A nanobody against an EfeO-type cupredoxin-like domain

The binder, a nanobody, covers a patch of β-strands on an EfeO-type cupredoxin-like domain-containing protein from Pseudomonadota. All structures and changes in binding here come from computation, not experiment.

Target sequence: MFAWVLLVSVPLAARAADADAQQVTVHLGDYRFQPETIEVVAGRPVELTLVNDDKITPHNFTLKEPAAGLDLSANVSGGQSATLRFTPQTAGTYPLYCNKKLPFMKSHRERGMEAKLVVKPAS

Starting nanobody: QVQLVESGGGLVQVGGSLRLSCVVSGSIFSDYNIGWYRQAPGKRREMVADITSSRIEIYAGSVKGRFTISRDNAKKTSYLQMNNVKPEDTGVYYCRLSGRSTYWGQGTQVTVSS

Modelled complex:
């Protein structure tokens, strides 16, 4: 007990950081994100849980805003979930989408699978 | 050349803990993403956790809250802390370094026994 506490000046760290993190759940499925507007606050860690409600169709979460330090990409197989953990620094509204595409078909983005991350200024 | 060497695998009891390490040799590391994948017998290789060069962490839902990924750029090492292990965590764990190119380690066996 005491030994692992000494090994982790960051205490079982994942849990301490998780306790302070903004918890957000986003459902993927039927070529949609739900919610389509994701609100978080700058300067605080975010734990964004992605849940793919489709049983077979894979989806992903793609947000590419390198000027804001946001290069987020996570694939989620049908029926699975994944968690992104990041700390947004710059307030703003950032588009995101699913970039999945089968040959000779519209991409999921072209089918309307888009959302936005709204990063509010720290109070 | 770039080589990835995993270590720390072995036998662990259900509910126990294990720490895997992946040491990268060569000149690259800091600008690459590093992560852990696993493959159980008869299953496809799946992502377990990944940490980007900007320290964004990604976890599979099956390990959320139990596993923690980290990286030490000075040591060119990634760690996977596995807590509260379950039988379904049994498999070969592979380190993956990805960026302009993708590199894999040889894998380390983790076996969870009841």

Numbering is sequential along each chain and follows no antibody scheme. In the binder's CDR2, I56 rests against target L72 and F86, and I58 against target L84. Binder E57, Y59 and framework G61 form backbone-to-backbone hydrogen bonds with target R85, T83 and S81, respectively, like a strand joining a sheet. E57 also makes a salt bridge with R85. Binder K64 hydrogen-bonds to target T49 and lies against T83, while binder G65 makes a backbone hydrogen bond to target R15.

Every mutation is in the binder. Each mutant is built on and compared with the template, the best design so far.

I56->W replaces the isoleucine that meets target L72 and F86. The mutant is predicted to be a severely compromised binder. It has no reliable placement on the target, possibly because the indole ring is too bulky for this hydrophobic spot.

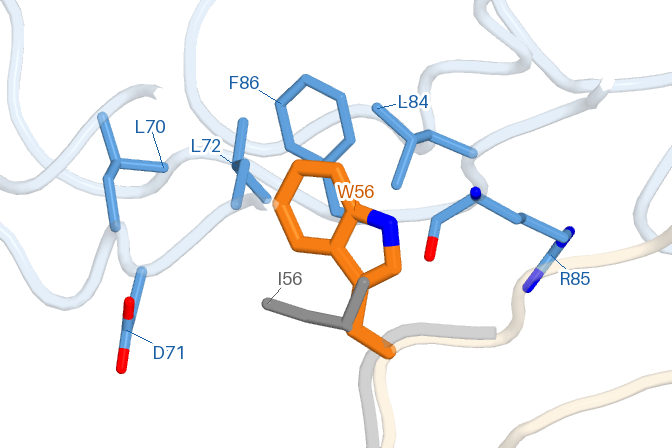
I56->W overlaid on the template's pose near target L72 and F86, with the old side chain gray, the new one orange and target residues blue. Here and below, any dashes link polar atoms that lie close in one sampled model; some don't hold up in repeat predictions, and the text doesn't count them.

T52->H changes a CDR2 threonine with no lasting target contact. In this model, it leaves the binder about as good at binding as before. The histidine only grazes target D71, probably too lightly to matter, and the template stays.

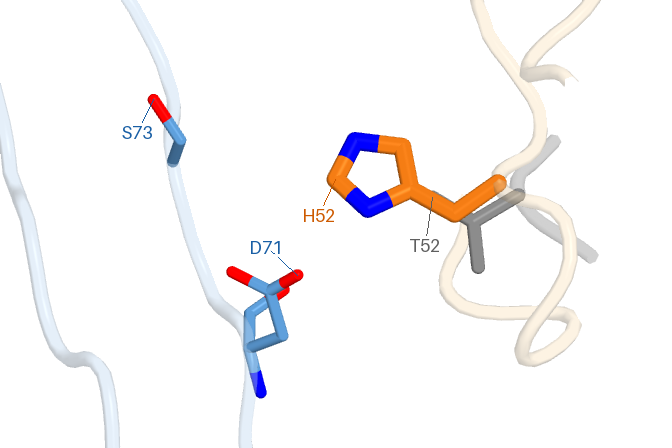
T52->H beside target D71 and S73.

Y59->R alters the residue whose backbone pairs with target T83. The model expects binding to fall sharply. No dependable complex emerges. Arginine offers the same backbone groups, so the tyrosine side chain may contribute too, perhaps by steadying the strand.

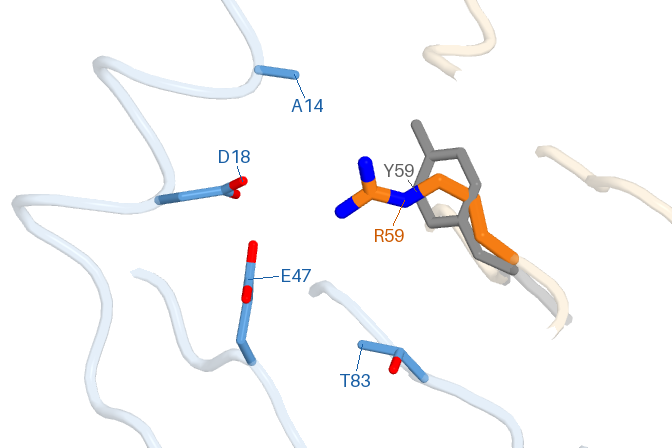
Y59->R overlaid on the template's pose near target E47 and T83.

I58->T swaps the side chain lying against target L84. The mutant's predicted affinity decreases greatly. Its position on the target is uncertain, and the smaller, more polar threonine is probably a poor partner for leucine.

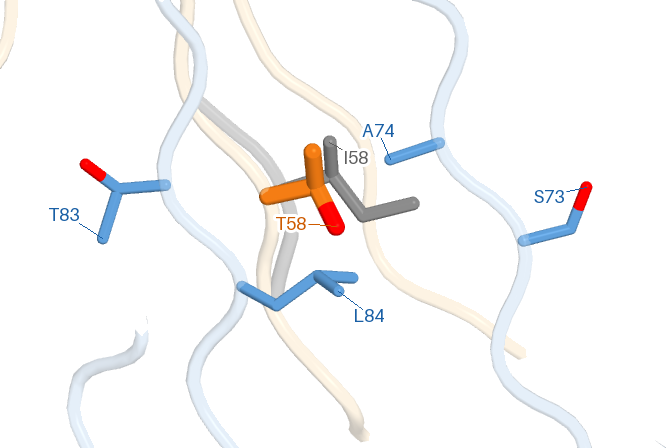
I58->T overlaid on the template's pose near target A74 and L84.

S54->N + R55->D + T102->D changes two CDR2 residues and one in CDR3. Of these, only R55 reaches the target, brushing R85. This mutant is predicted to bind more strongly and becomes the template. D55 still just brushes R85, while N54 and D102 make no regular contact. Trading a positive charge for a negative one near an arginine could help, but no single mutation can be credited. Binder E57 stays against R85, though without a steady salt bridge.

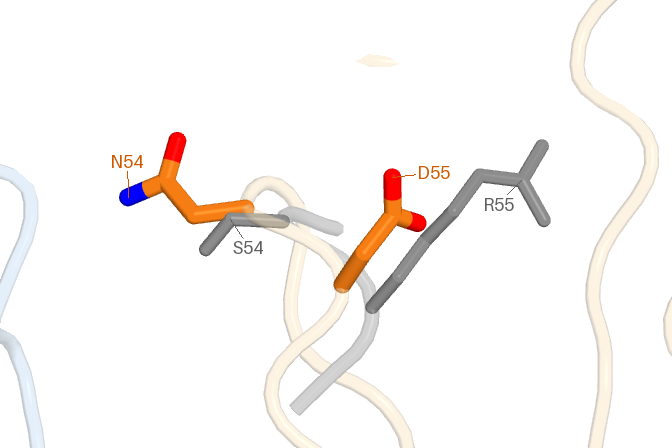
S54->N and R55->D, with no target residue close enough to draw.

D55->G removes the new aspartate's side chain, which lightly touches target R85. The predicted effect is that binding gets weaker. Glycine keeps the faint contact, so contacts do not explain the decline. Lost negative charge or a looser loop might.

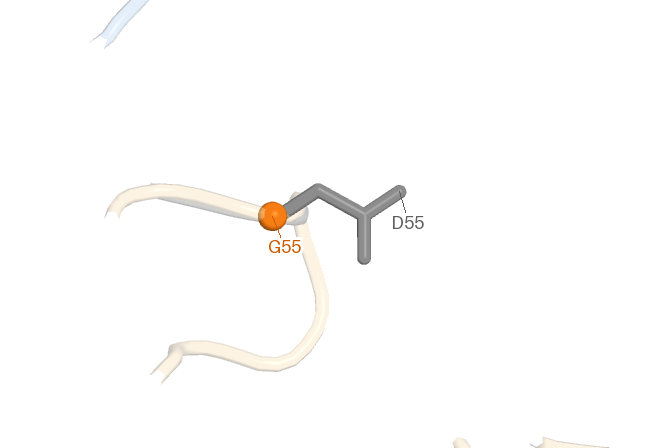
D55->G, with no target residue within drawing range.

Y59->Q puts a neutral amide at the position paired with target T83. In the model, this mutant behaves as a much poorer binder. It finds no convincing pose. Glutamine, like arginine, is flexible and lacks a ring, which suggests that the earlier loss was not just a matter of charge.

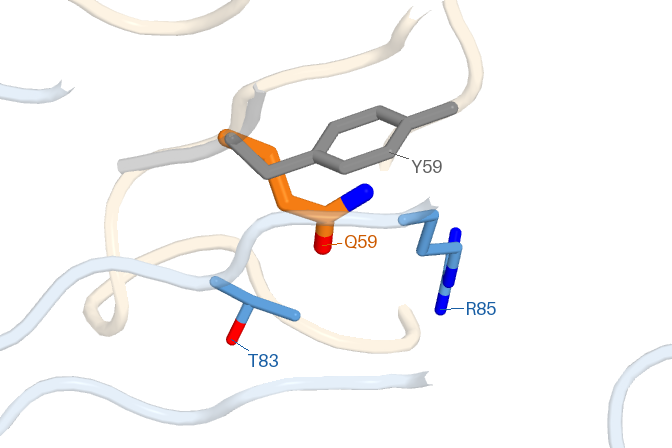
Y59->Q beside target T83 and R85.

I56->V + S98->L + G99->S shortens the side chain against target L72 and F86 and changes two CDR3 residues with no steady target contact. In this model, the combination appears to leave the binder far worse at binding. The complex is poorly defined. The CDR3 mutations might reshape their loop, but this mutant cannot separate their effects from the valine's.

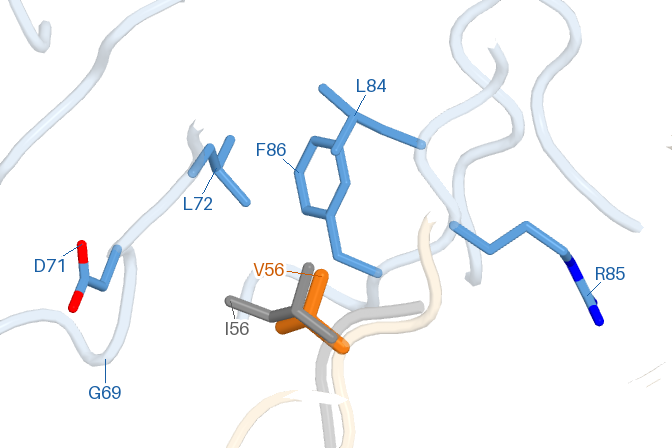
I56->V overlaid on the template's pose near target L72, L84 and F86.

D31->L replaces a CDR1 aspartate that makes no regular contact with the target. The model expects binding to drop steeply. No trustworthy pose remains, which the contacts do not account for. An indirect effect on loop shape or overall charge is possible.

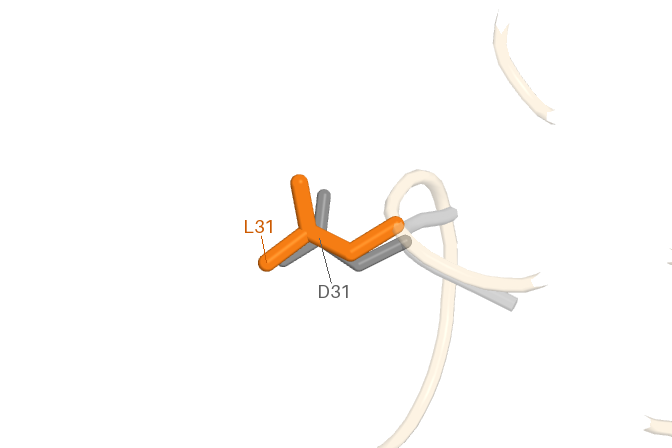
D31->L, with no target residue near enough to show.

Y59->N puts a shorter amide where the binder's backbone bonds to target T83. Computed affinity decreases markedly. The binder has no settled placement. Asparagine lacks the ring and is less at home in a β-strand than tyrosine, and either difference could unsettle the pairing.

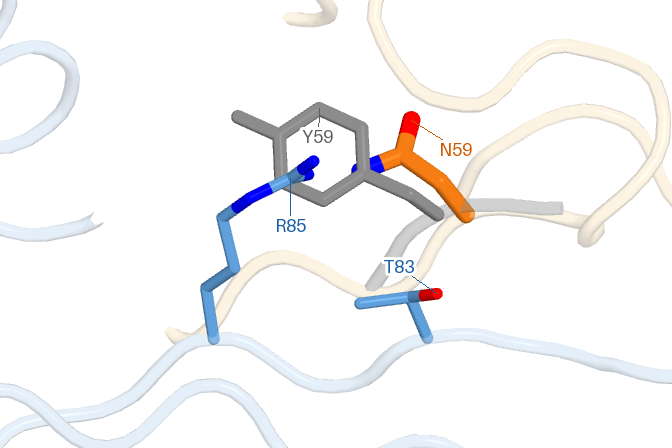
Y59->N beside target T83 and R85.

E57->L replaces the glutamate that lies along target R85 and pairs with its backbone. This mutant is predicted to bind far more weakly than the template. Its contacts cannot be assigned reliably. Leucine cannot complement the arginine's charge, which may matter even without a persistent salt bridge.

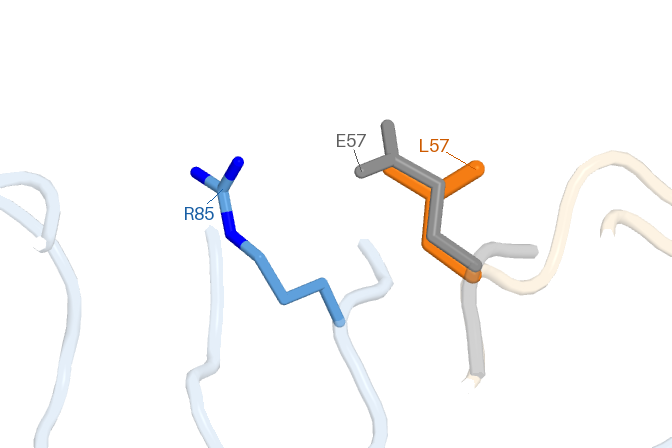
E57->L overlaid on the template's pose near target R85.

T52->I makes a threonine with no steady target contact larger and nonpolar. Binding is predicted to get weaker. The isoleucine skims target D71 and S73, and the binder shifts position. A hydrocarbon may suit these polar neighbors less well than threonine or histidine does.

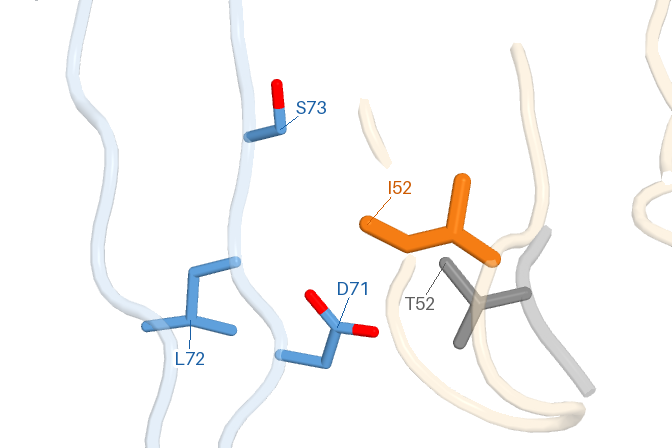
T52->I beside target D71, L72 and S73.

I56->L + I58->L + Y59->N changes the residues that, in this template, meet target L72 and F86, A74 and L84, and the T83 backbone, respectively. The mutant is modelled as a badly compromised binder. No clear binding arrangement appears. Y59->N alone gives a similarly large loss, so this says little about either leucine.

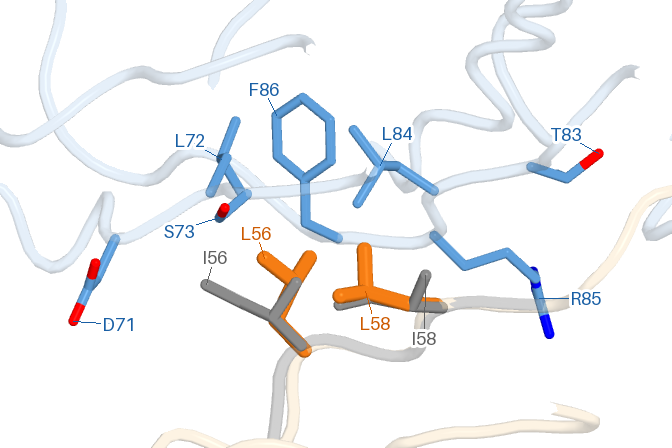
I56->L and I58->L overlaid on the template's pose near target L72, L84 and F86.

D55->Y + I56->V + I58->N alters the light contact with target R85 and the hydrophobic contacts with L72, F86, A74 and L84. In this model, the binder ends up much worse at binding. Its pose is unreliable. A polar residue at 58 and loss of the aspartate at 55 both echo earlier declines, though neither is isolated here.

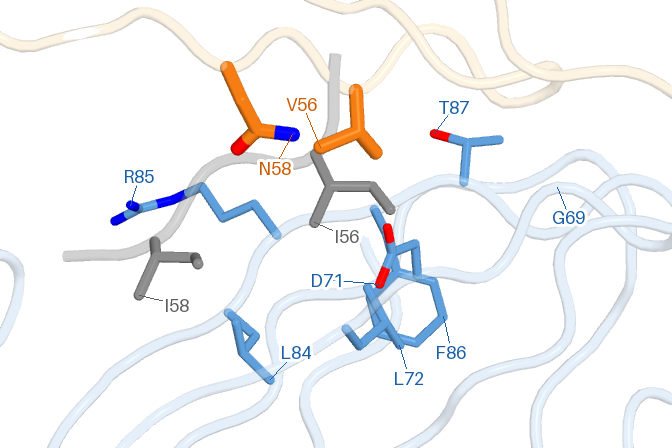
I56->V and I58->N near target L72, L84 and F86.

E57->D + I58->M + Y59->L rewrites the stretch running along target R85, L84 and T83, with I58 also touching A74. The model expects binding to fall a long way. It cannot place the mutant with confidence. Retaining an acid at 57 and hydrophobic residues at 58 and 59 is not enough, so length and shape probably count too.

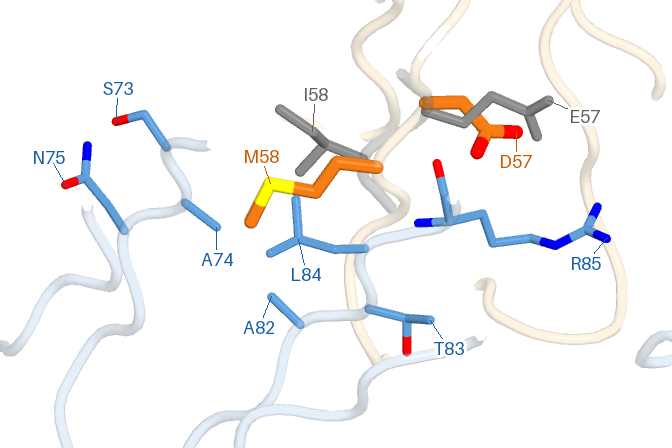
E57->D and I58->M overlaid on the template's pose near target A74, L84 and R85.

I56->Q + E57->Y + Y59->N replaces the partners of target L72 and F86, R85, and T83. Predicted affinity decreases. With no credible pose, there is no explaining why the drop is milder than for Y59->N alone. Losing a hydrophobic group, an acid and the ring at 59 could each contribute to the decline.

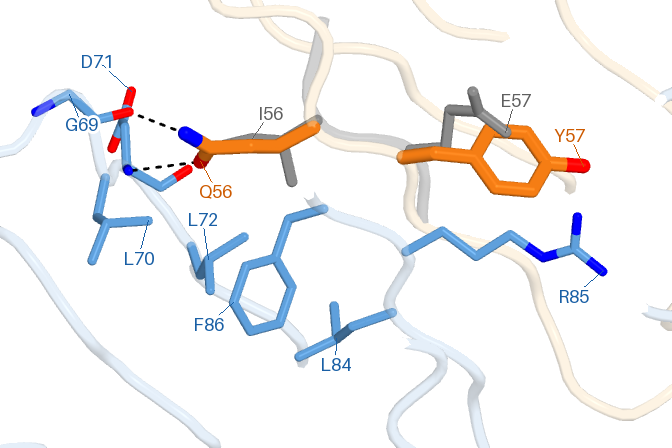
I56->Q and E57->Y near target L72, R85 and F86.

I56->V, on its own, trims one carbon from the side chain against target L72 and F86. This mutant is predicted to bind more strongly and becomes the template. Valine keeps both contacts, and its compact, strand-favoring shape may fit more comfortably, consistent with the loss for bulky tryptophan. The declines in the two combinations containing I56->V therefore probably come from their other mutations.

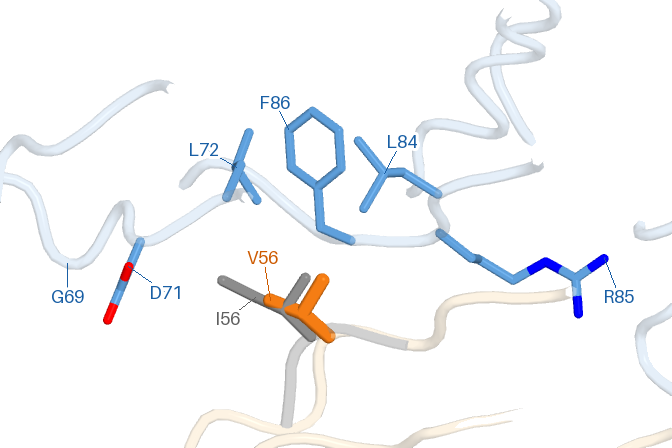
I56->V near target L72, L84 and F86.

I58->L moves the branch point of the side chain that touches target L84 in the current template. The expected effect is that binding gets stronger, and the mutation is kept. Leucine contacts both A74 and L84. Isoleucine also reaches A74 in the preceding template, so the gain may reflect a better fit across the two, with the nonpolar bulk that threonine lacks preserved.

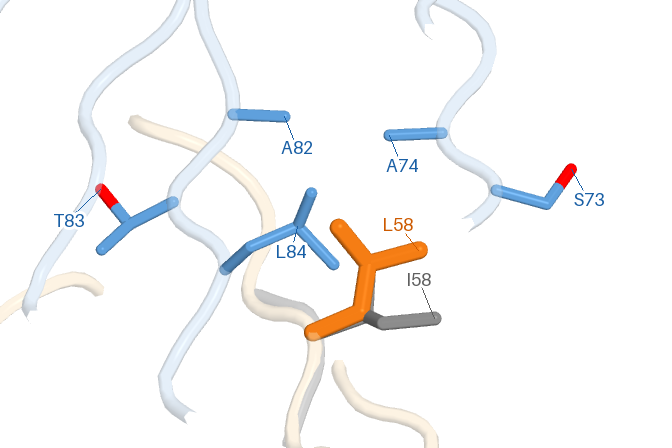
I58->L near target A74 and L84.

The best design overall carries S54->N + R55->D + I56->V + I58->L + T102->D. It is predicted to bind far better than the starting nanobody, with a confidently modelled interface.

Final nanobody: QVQLVESGGGLVQVGGSLRLSCVVSGSIFSDYNIGWYRQAPGKRREMVADITSNDVELYAGSVKGRFTISRDNAKKTSYLQMNNVKPEDTGVYYCRLSGRSDYWGQGTQVTVSS

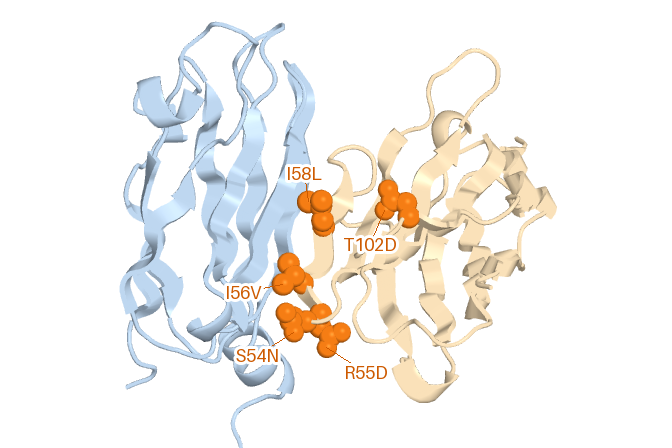
The whole final complex, with the target pale blue, the binder pale orange and side chains that differ from the start as orange spheres.

The predictions favor a binder that pairs its backbone with the target's strand, using positions 57, 59 and 61 against target R85, T83 and S81, with binder K64 reaching target T49 and T83. They favor modest aliphatic side chains alongside: valine at binder position 56 for target L72 and F86, and leucine at 58 for target A74 and L84. Near target R85 they prefer glutamate at 57 and, on thinner evidence, aspartate at 55. Tyrosine is favored at 59, although its only steady contact is through the backbone.

They argue against a large aromatic at binder position 56, polar residues at 58, leucine at 57, glycine at 55, isoleucine at 52 and every replacement tried for Y59. They also favor keeping binder D31, a reminder that a residue without steady target contact is not necessarily free to change.